This protein is a member of the phosphoglycerate mutase family from Peronosporaceae, the downy mildew family, and the chain shown may be a single domain of it. The binder is a nanobody, a single antibody domain that reaches its target mainly through three loops, CDR1, CDR2 and CDR3. Every structure and every binding effect described here is computed; none is measured.

Target sequence: MAPHRQHSSQFQLQLDLINDSENKPRTIAQQLPPLSDGCSRLYLCRHGQTDYNMQRKLQGRGVNMPLNAEGVEQAKYLAKAMKDVPLSAIYSSSLKRAFQTADTVAQLHPKIEVQPFQEVEEMNFGQLEGHSMEMHEDQIHTMFKRWKQGEHNAAWPGGESPIDVVKRGVKKITELVSNTPPKEQVLMVTHGRFNKIVLAQMLHGELTHMTEIDQNNTCVNVIDFDHTTQTYRAMALNNMNHLPGPPSV

Starting nanobody, the first reference: QVQLQESGGGLVQAGGSLRLSCAASGSILIGMNLGWYRQAPGKEREFVAGITFLGKTNYADSVKGRFTISRDNDTVYLQMNSLKPEDTAVYYCAARAPALGWGIEDVNYWGQGTQVTVSS

Structure prediction before any mutation:
Amino acid sequence: MAPHRQHSSQFQLQLDLINDSENKPRTIAQQLPPLSDGCSRLYLCRHGQTDYNMQRKLQGRGVNMPLNAEGVEQAKYLAKAMKDVPLSAIYSSSLKRAFQTADTVAQLHPKIEVQPFQEVEEMNFGQLEGHSMEMHEDQIHTMFKRWKQGEHNAAWPGGESPIDVVKRGVKKITELVSNTPPKEQVLMVTHGRFNKIVLAQMLHGELTHMTEIDQNNTCVNVIDFDHTTQTYRAMALNNMNHLPGPPSV
Amino acid sequence: QVQLQESGGGLVQAGGSLRLSCAASGSILIGMNLGWYRQAPGKEREFVAGITFLGKTNYADSVKGRFTISRDNDTVYLQMNSLKPEDTAVYYCAARAPALGWGIEDVNYWGQGTQVTVSS
Repeated sequence: MAPHRQHSSQFQLQLDLINDSENKPRTIAQQLPPLSDGCSRLYLCRHGQTDYNMQRKLQGRGVNMPLNAEGVEQAKYLAKAMKDVPLSAIYSSSLKRAFQTADTVAQLHPKIEVQPFQEVEEMNFGQLEGHSMEMHEDQIHTMFKRWKQGEHNAAWPGGESPIDVVKRGVKKITELVSNTPPKEQVLMVTHGRFNKIVLAQMLHGELTHMTEIDQNNTCVNVIDFDHTTQTYRAMALNNMNHLPGPPSV
Repeated sequence: QVQLQESGGGLVQAGGSLRLSCAASGSILIGMNLGWYRQAPGKEREFVAGITFLGKTNYADSVKGRFTISRDNDTVYLQMNSLKPEDTAVYYCAARAPALGWGIEDVNYWGQGTQVTVSS
């Protein structure tokens, strides 16, 4: 039944119009100040959901899962949010889940083809790739403890350490952003652990707090680069306003 | 765990030159801005020179034209020419995230310092 005062179609129609406009989340682009002179803007995103995300399986460099149905929908919401941003380039990890997310955005930017890079692929979890987190709970806890204590060279057996990710990922992001002309904006779709590591290094200069940087599927981090001072500034972290409900895992 | 280690300090006559270097151990400085600061006896620590992760340099007015900062991977250098007695200080290597400023409160890692003494 319509609200207690709603006895006519006029009142119900007014409620429908209000609810429709009030239920539409504001995009990250609508919330940001204009890009400052001398700055470039990077939209650093995490890929949409895969079945391994739902199943809590370790999904690193050695796993090439596609987006699941929820992930495809998340990518469409991200694309809608980025539709009116004047992107000059779209980059991604070369892993399927990241490329599919980036390609969904690119379909609303018809002059841009996604440029994939291996250097921005997810951390390699080595022997743990594809296994449930519950299967290796003690080993994972021990590794995160070592990282929190400053042992950032500690790597998964057959895999990578946080420092390995910094060496390839921060270098590549720095190259791409520094070569982005002032006033231009670019998007890059990468991974959860990757983003935590590179954001910690770029914004804080150390990795012990990287786990404090949440990275939900299709989240948007907005980083401005000032070409004059050659400094980064975080304008948003883990923004999910493009999604209609609570963030997925 | 990160340790910055300076070398190259010493005693030199006015007008002379010294080259300081600083190497990191235990961590990686990729994507960080590097700099040199100094502290004379009884004075506050002050910025001397900085170099961004992309190689852009900045200098305090008091050393501009005489000092040159450079970097090579995880090593940062300070070439100090035309040294003056006023340059006498402990020189500190520093590393900071590019999202932070050049103030001393923004430095993530400090070196132990190396003494530079310029005699008249």

Residues are numbered sequentially along each chain, not by an antibody scheme.

The site on the target combines three surfaces. One helix offers Ile163, Val166, Lys167, Val170, Lys171, Thr174 and Ser178, a largely greasy strip edged with lysines. A second helical stretch, Gln201 to His204, runs into a loop at Gly205 and Glu206. Beside them lie strand residues Phe225, Gln230, Thr231 and Tyr232, with Thr228 and Thr229 in a loop. In the starting model, CDR1 and CDR2 cover the first helix and the strands, while CDR3 sits against Met202 to Gly205 and Tyr232.

The first variant carries M32Y in CDR1. The predicted outcome of M32Y is a large loss of binding to the target, so the reference stays. Met32 packs on the target's Gly205, but the variant's model is too uncertain to show what Tyr32 does. Tyrosine is bulkier than methionine, and in this setting that bulk may not be accommodated.

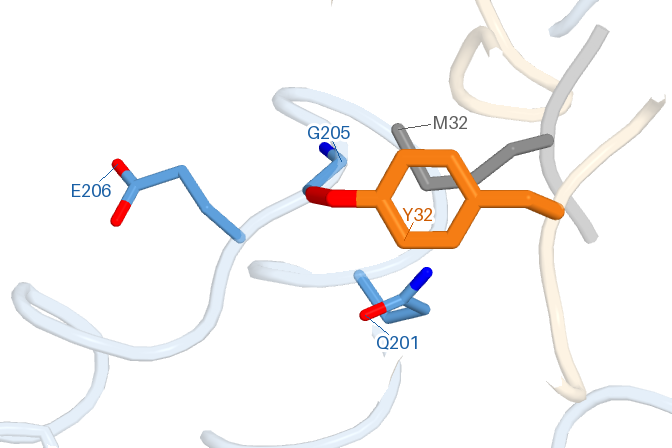
Close-up of M32Y, with the old side chain in gray, the new one in orange and the target's Gln201, Gly205 and Glu206 in blue. Each close-up shows one of several predicted models, with close polar atoms joined by dashes; the text counts only contacts that most of the models share.

The next variant carries N108H in CDR3, and its predicted verdict is destabilizing for binding. The reference is kept. The side chain of Asn108 hydrogen-bonds to the backbone of the target's His204; no reliable placement emerges for His108. Histidine is also polar but larger, so it may not replace asparagine's compact contact.

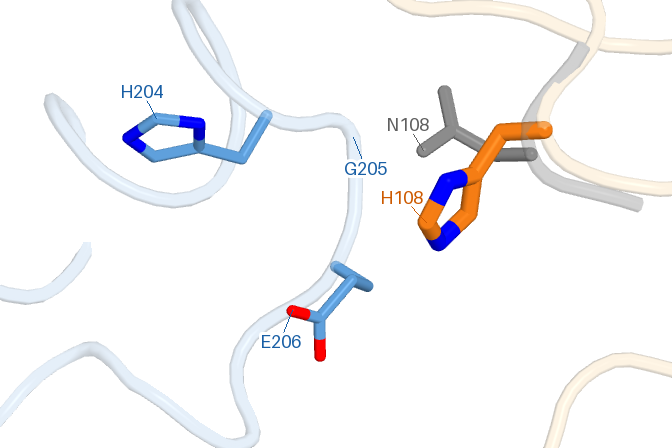
Close-up of N108H, with the target's His204, Gly205 and Glu206.

Now four mutations come together: I30M and N33Y in CDR1, F53P in CDR2 and P98N in CDR3. Benchmarked against the reference, this variant is predicted to rank far lower for binding, and it is set aside. Ile30 packs on Lys167 and Val170, and its backbone bonds to Gln201. Asn33 only grazes Gln230 and Thr231. Phe53 packs on Thr174, Phe225 and Tyr232, while Pro98 packs on Met202 and Tyr232 and pairs with Tyr232 backbone to backbone. The new contacts cannot be read with confidence. Losing the aromatic ring at 53 may contribute, but the four effects are not separated.

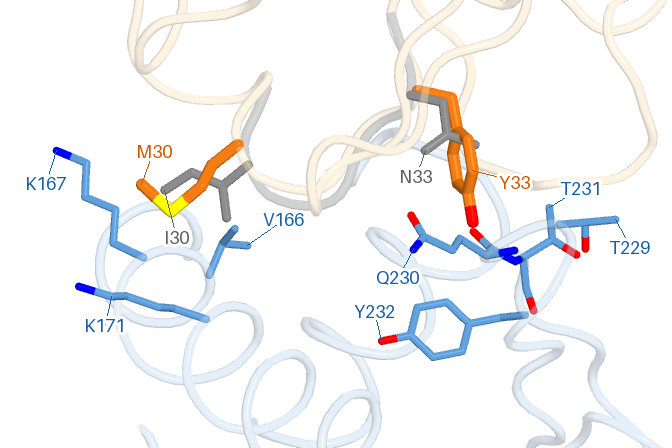
Close-up of I30M and N33Y, the variant laid onto the earlier design's pose, with the target's Val166, Lys167, Lys171, Thr229, Gln230, Thr231 and Tyr232.

N33G then tests that CDR1 position alone. The predicted outcome of N33G is no real change in binding to the target, and the reference stays as it is. Gly33 makes no lasting contact, where Asn33 made only a faint one. Elsewhere, Phe53 loses its packing on Phe225 and Tyr232, while Ala99 gains a backbone-to-backbone hydrogen bond with Met202. The simplest inference is that a side chain with so little contact has little to lose.

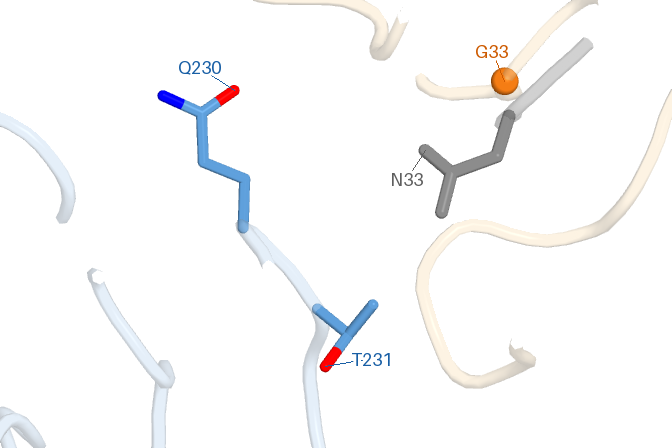
Close-up of N33G, with the target's Gln230 and Thr231.

The next variant combines I30V and M32Y in CDR1 with R96G and L100G in CDR3. Its predicted verdict is strongly destabilizing for binding, and none of the four is carried forward. Ile30 and Met32 hold the contacts already described; Arg96 has no steady contact and Leu100 just brushes Leu203. The variant's own contacts are unresolved. M32Y alone is already predicted to be harmful here, so it may account for much of the loss, though the other three cannot be cleared.

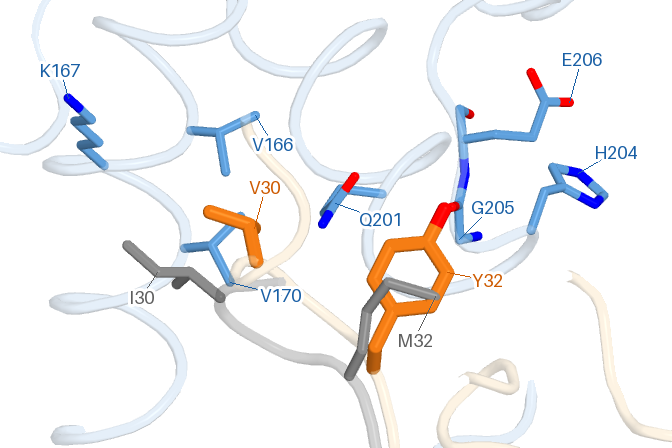
Close-up of I30V and M32Y, the variant laid onto the earlier design's pose, with the target's Val166, Lys167, Val170, Gln201, His204, Gly205 and Glu206.

L29E in CDR1 and L54G in CDR2 form the next pair. Benchmarked against the reference, the pair is predicted to rank far lower for binding, and the reference holds. Leu29 only skims Gln201, whereas Leu54 packs on Ser178, Phe225 and Gln230. No dependable pose shows what replaces them. L54G removes a greasy side chain from beside Phe225, a likely cost, but L29E also adds a negative charge, and the pair does not separate the two.

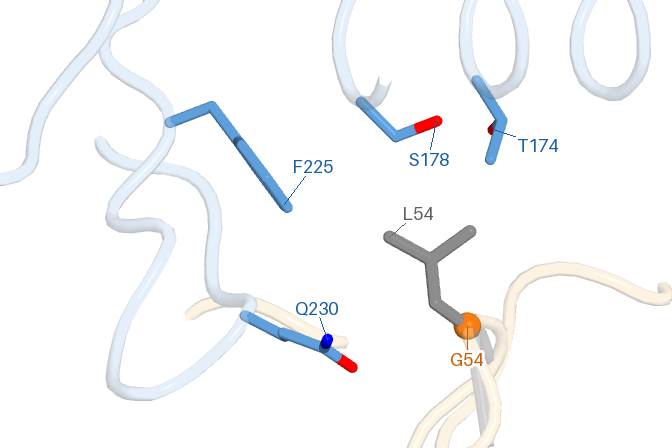
Close-up of L54G, the variant laid onto the earlier design's pose, with the target's Thr174, Ser178, Phe225 and Gln230.

T52Y changes one CDR2 residue. The predicted outcome of T52Y is a loss of binding to the target, and the mutation is not kept. Thr52 both packs on Gln230 and hydrogen-bonds to it. The model does not place Tyr52 reliably. Tyrosine keeps a hydroxyl group but is much larger, so size is the likelier problem.

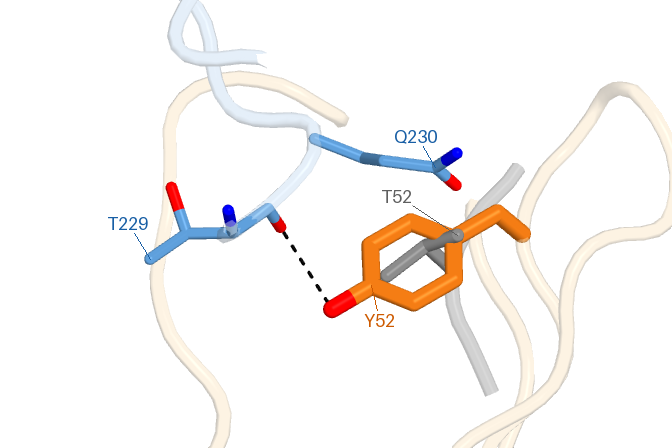
Close-up of T52Y, with the target's Thr229 and Gln230.

The following variant joins F53L and K56I in CDR2 with A97G and P98V in CDR3. Its predicted verdict is destabilizing for binding, so the reference remains. Phe53 and Pro98 start with the packing described above, Lys56 packs on Thr228 and Gln230, and Ala97 packs on His204. None of the replacements can be located with confidence. K56I puts a greasy side chain beside two polar residues, which may hurt, but the blame cannot be assigned.

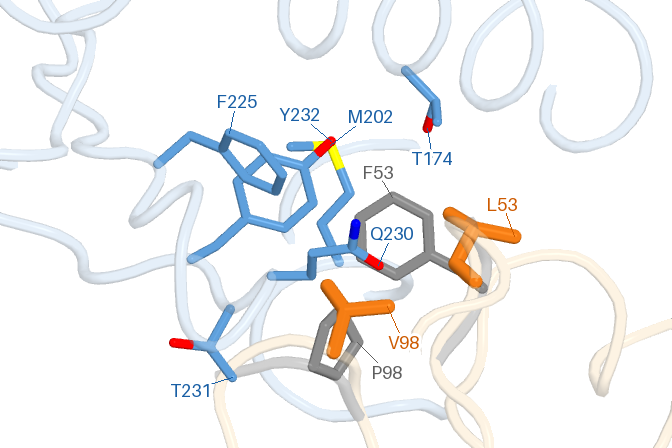
Close-up of P98V and F53L, the variant laid onto the earlier design's pose, with the target's Thr174, Met202, Phe225, Gln230, Thr231 and Tyr232.

Next come I28N and G31F in CDR1 with A99L and L100Y in CDR3. Benchmarked against the reference, this variant is predicted to rank lower for binding, and it goes no further. Ile28 packs on Ile163, Gly31 lies close to Val170 with hardly any contact, Ala99 packs on Leu203, and Leu100 touches Leu203 lightly. The new arrangement is unclear. Polar asparagine is a poorer match for Ile163 than isoleucine, one possible cause among four changes.

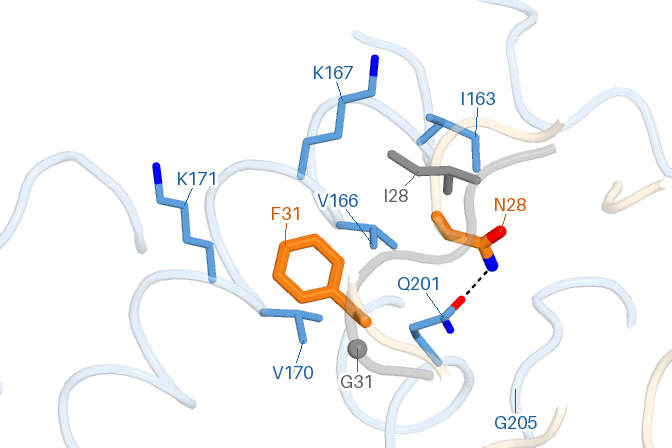
Close-up of I28N and G31F, with the target's Ile163, Val166, Lys167, Val170, Lys171, Gln201 and Gly205.

L29A, T52P, F53S and A99H arrive together, spread over all three loops. The predicted outcome of this combination is a large loss of binding to the target, and the reference is unchanged. Thr52 gives up its side-chain bond to Gln230, since proline has no hydroxyl, and Phe53 gives way to small, polar serine beside Phe225 and Tyr232. Either could matter; the model gives no trustworthy contacts, and the mutations are not tested apart.

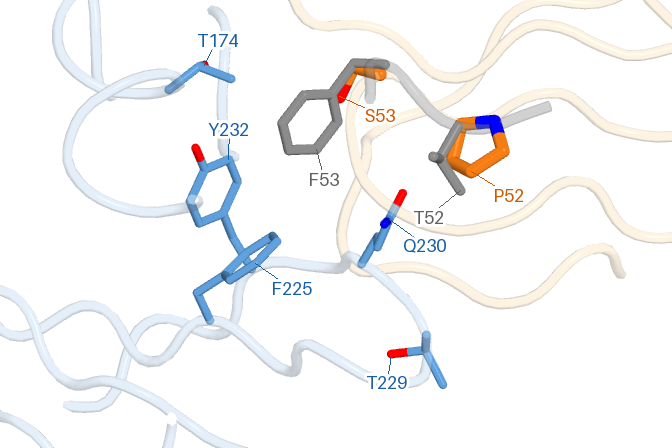
Close-up of F53S and T52P, the variant laid onto the earlier design's pose, with the target's Thr174, Phe225, Thr229, Gln230 and Tyr232.

Another four-part variant has I28Q, I30S and G31W in CDR1 and Y109Q in CDR3. Its predicted verdict is strongly destabilizing for binding, and the reference stands. Ile28 and Ile30 pack along the first helix, and the side chain of Tyr109 hydrogen-bonds to the backbone of Gly205. What the replacements do is not resolved. Two greasy residues facing that helix become polar, a plausible part of the loss, alongside the bulky tryptophan and the missing tyrosine.

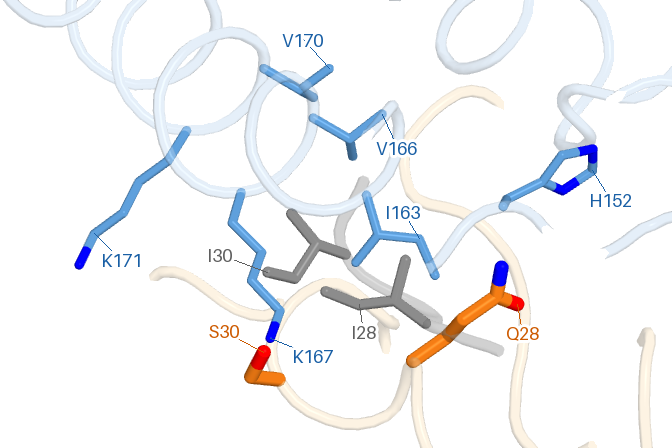
Close-up of I28Q and I30S, with the target's His152, Ile163, Val166, Lys167, Val170 and Lys171.

The next variant pairs F53L in CDR2 with P98L in CDR3. Benchmarked against the reference, it is predicted to rank far higher for binding, and it becomes the new reference. Leu53 packs on Val170 and Thr174, giving up Phe225 and Tyr232. Leu98 keeps the packing on Met202 and Tyr232, and its backbone now bonds to both. Ala99 also gains a backbone-to-backbone bond with Met202, while Leu54 loses its packing on Ser178, Phe225 and Gln230. Leucine's greasy side chain suits Met202, but the credit belongs to the pair, and these mixed contacts do not fully explain so large a gain.

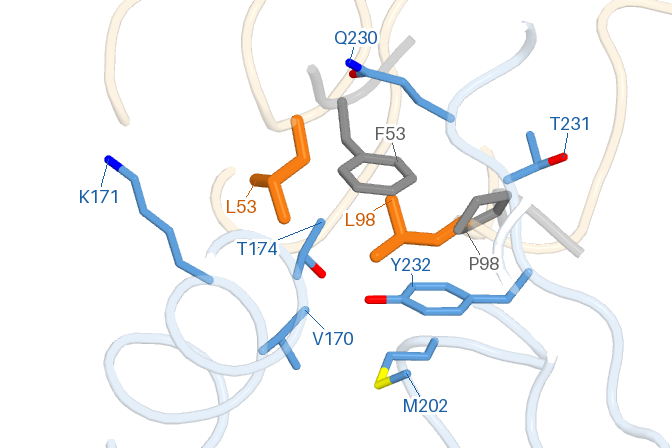
Close-up of P98L and F53L, with the target's Val170, Lys171, Thr174, Met202, Gln230, Thr231 and Tyr232.

M32Y is now tried again, on the new reference. The predicted outcome of M32Y is a gain in binding to the target, and it is carried forward. Where Met32 only packs on Gly205, Tyr32 packs on Gln201 and Gly205, and its side chain hydrogen-bonds to the backbone of Gly205. The backbone of Gly31 gains a bond to Gln201, while Tyr109 loses its bond to Gly205. Tyrosine can both pack and hydrogen-bond, which fits the gain. The same mutation is predicted to be harmful with Phe53 and Pro98 in place, so its value depends on its surroundings.

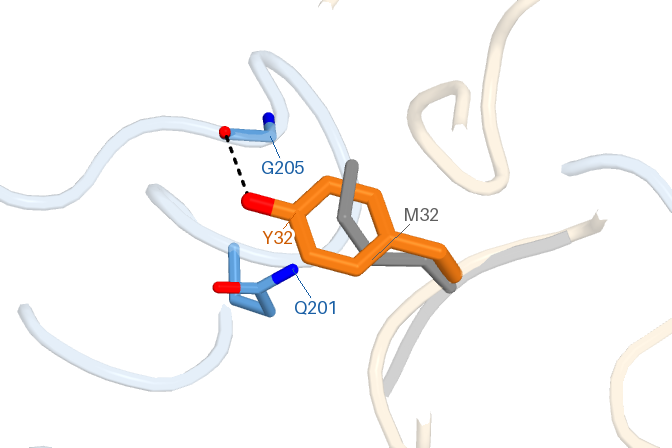
Close-up of M32Y, with the target's Gln201 and Gly205.

Four CDR3 mutations follow: R96T, A99S, G101L and I104V. Their predicted verdict is stabilizing for binding, and all four join the reference. Arg96 grazes Thr231, and Thr96 has no steady contact. Ser99 keeps Ala99's backbone bond with Met202 and its packing on Leu203, loses packing on Tyr232, and adds a side-chain bond to the backbone of Leu203. Leu101 packs on Thr229 and Thr231, where Gly101 touched nothing steadily. Position 104 makes no steady contact either way. Ile28 also reaches Val166, and Leu54 regains Ser178 and Phe225. Serine's hydroxyl and leucine's added surface are likely contributors, though the four are not separated.

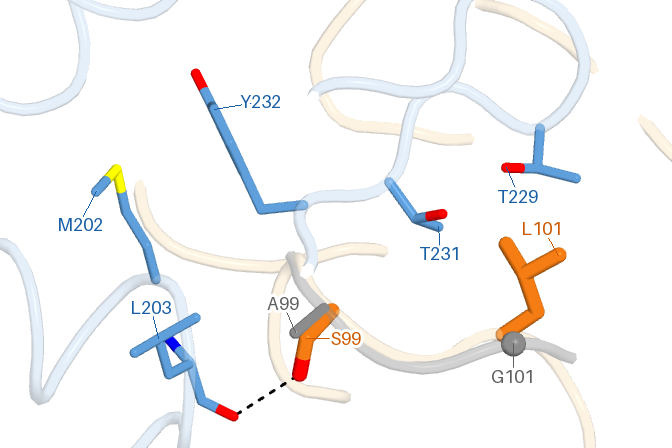
Close-up of A99S and G101L, with the target's Met202, Leu203, Thr229, Thr231 and Tyr232.

The next variant has L54F, G55L and K56D in CDR2 with Y109W in CDR3. Benchmarked against the reference, it is predicted to rank far lower for binding, and it is dropped. Leu54 packs on Thr174, Ser178, Phe225 and Gln230; Gly55 barely meets Gln230; Lys56 packs on Thr228 and Gln230; and the side chain of Tyr109 bonds to Glu206. The replacements have no clear pose. Three of them add bulk, which may crowd a well-filled interface, while K56D also reverses a charge.

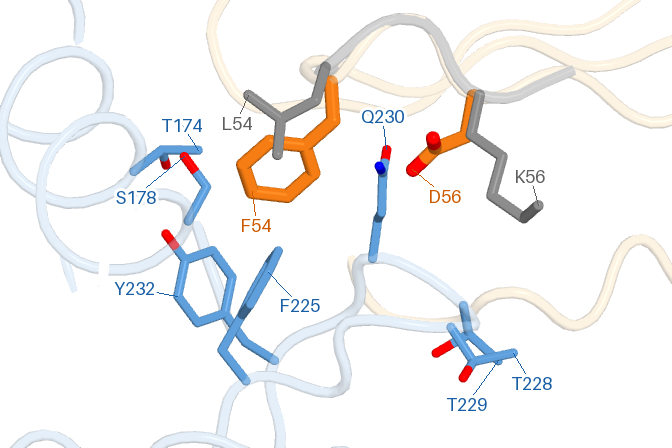
Close-up of L54F and K56D, the variant laid onto the earlier design's pose, with the target's Thr174, Ser178, Phe225, Thr228, Thr229, Gln230 and Tyr232.

The best design overall is therefore the reference carrying F53L, P98L, M32Y, R96T, A99S, G101L and I104V. It is predicted to bind far better than the starting nanobody, through a confidently modelled interface.

Best design: QVQLQESGGGLVQAGGSLRLSCAASGSILIGYNLGWYRQAPGKEREFVAGITLLGKTNYADSVKGRFTISRDNDTVYLQMNSLKPEDTAVYYCAATALSLLWGVEDVNYWGQGTQVTVSS

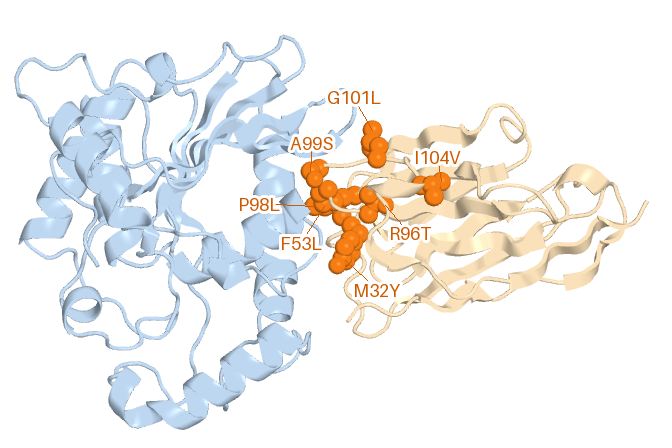
The whole complex, with the target in pale blue, the binder in pale orange and the side chains that differ from the start as orange spheres.

What does this target want from a binder? Along its first helix, the predictions favor greasy side chains: Ile28 and Ile30 in CDR1, Leu53 and Leu54 in CDR2. Polar replacements at 28 and 30, and glycine or phenylalanine at 54, appear only in losing variants, always in company, so these preferences are likely rather than proven.

Around Gln230, small, polar Thr52 is favored, and tyrosine there is predicted to be harmful on its own. Lys56 is best left alone, although its replacements were never isolated. Position 33 tolerates glycine with no real change.

Against Met202 to Glu206, the predictions favor CDR3 with leucine at 98, serine at 99, asparagine at 108 and tyrosine at 109, with Leu101 reaching across to Thr229 and Thr231. Of these, only Asn108 is supported by a mutation made alone. Tyr32 completes this side, but only its later setting favors it. That is the broadest lesson: avoid adding bulk or losing greasy contact without a reason, and retest a rejected mutation once its neighbors have changed.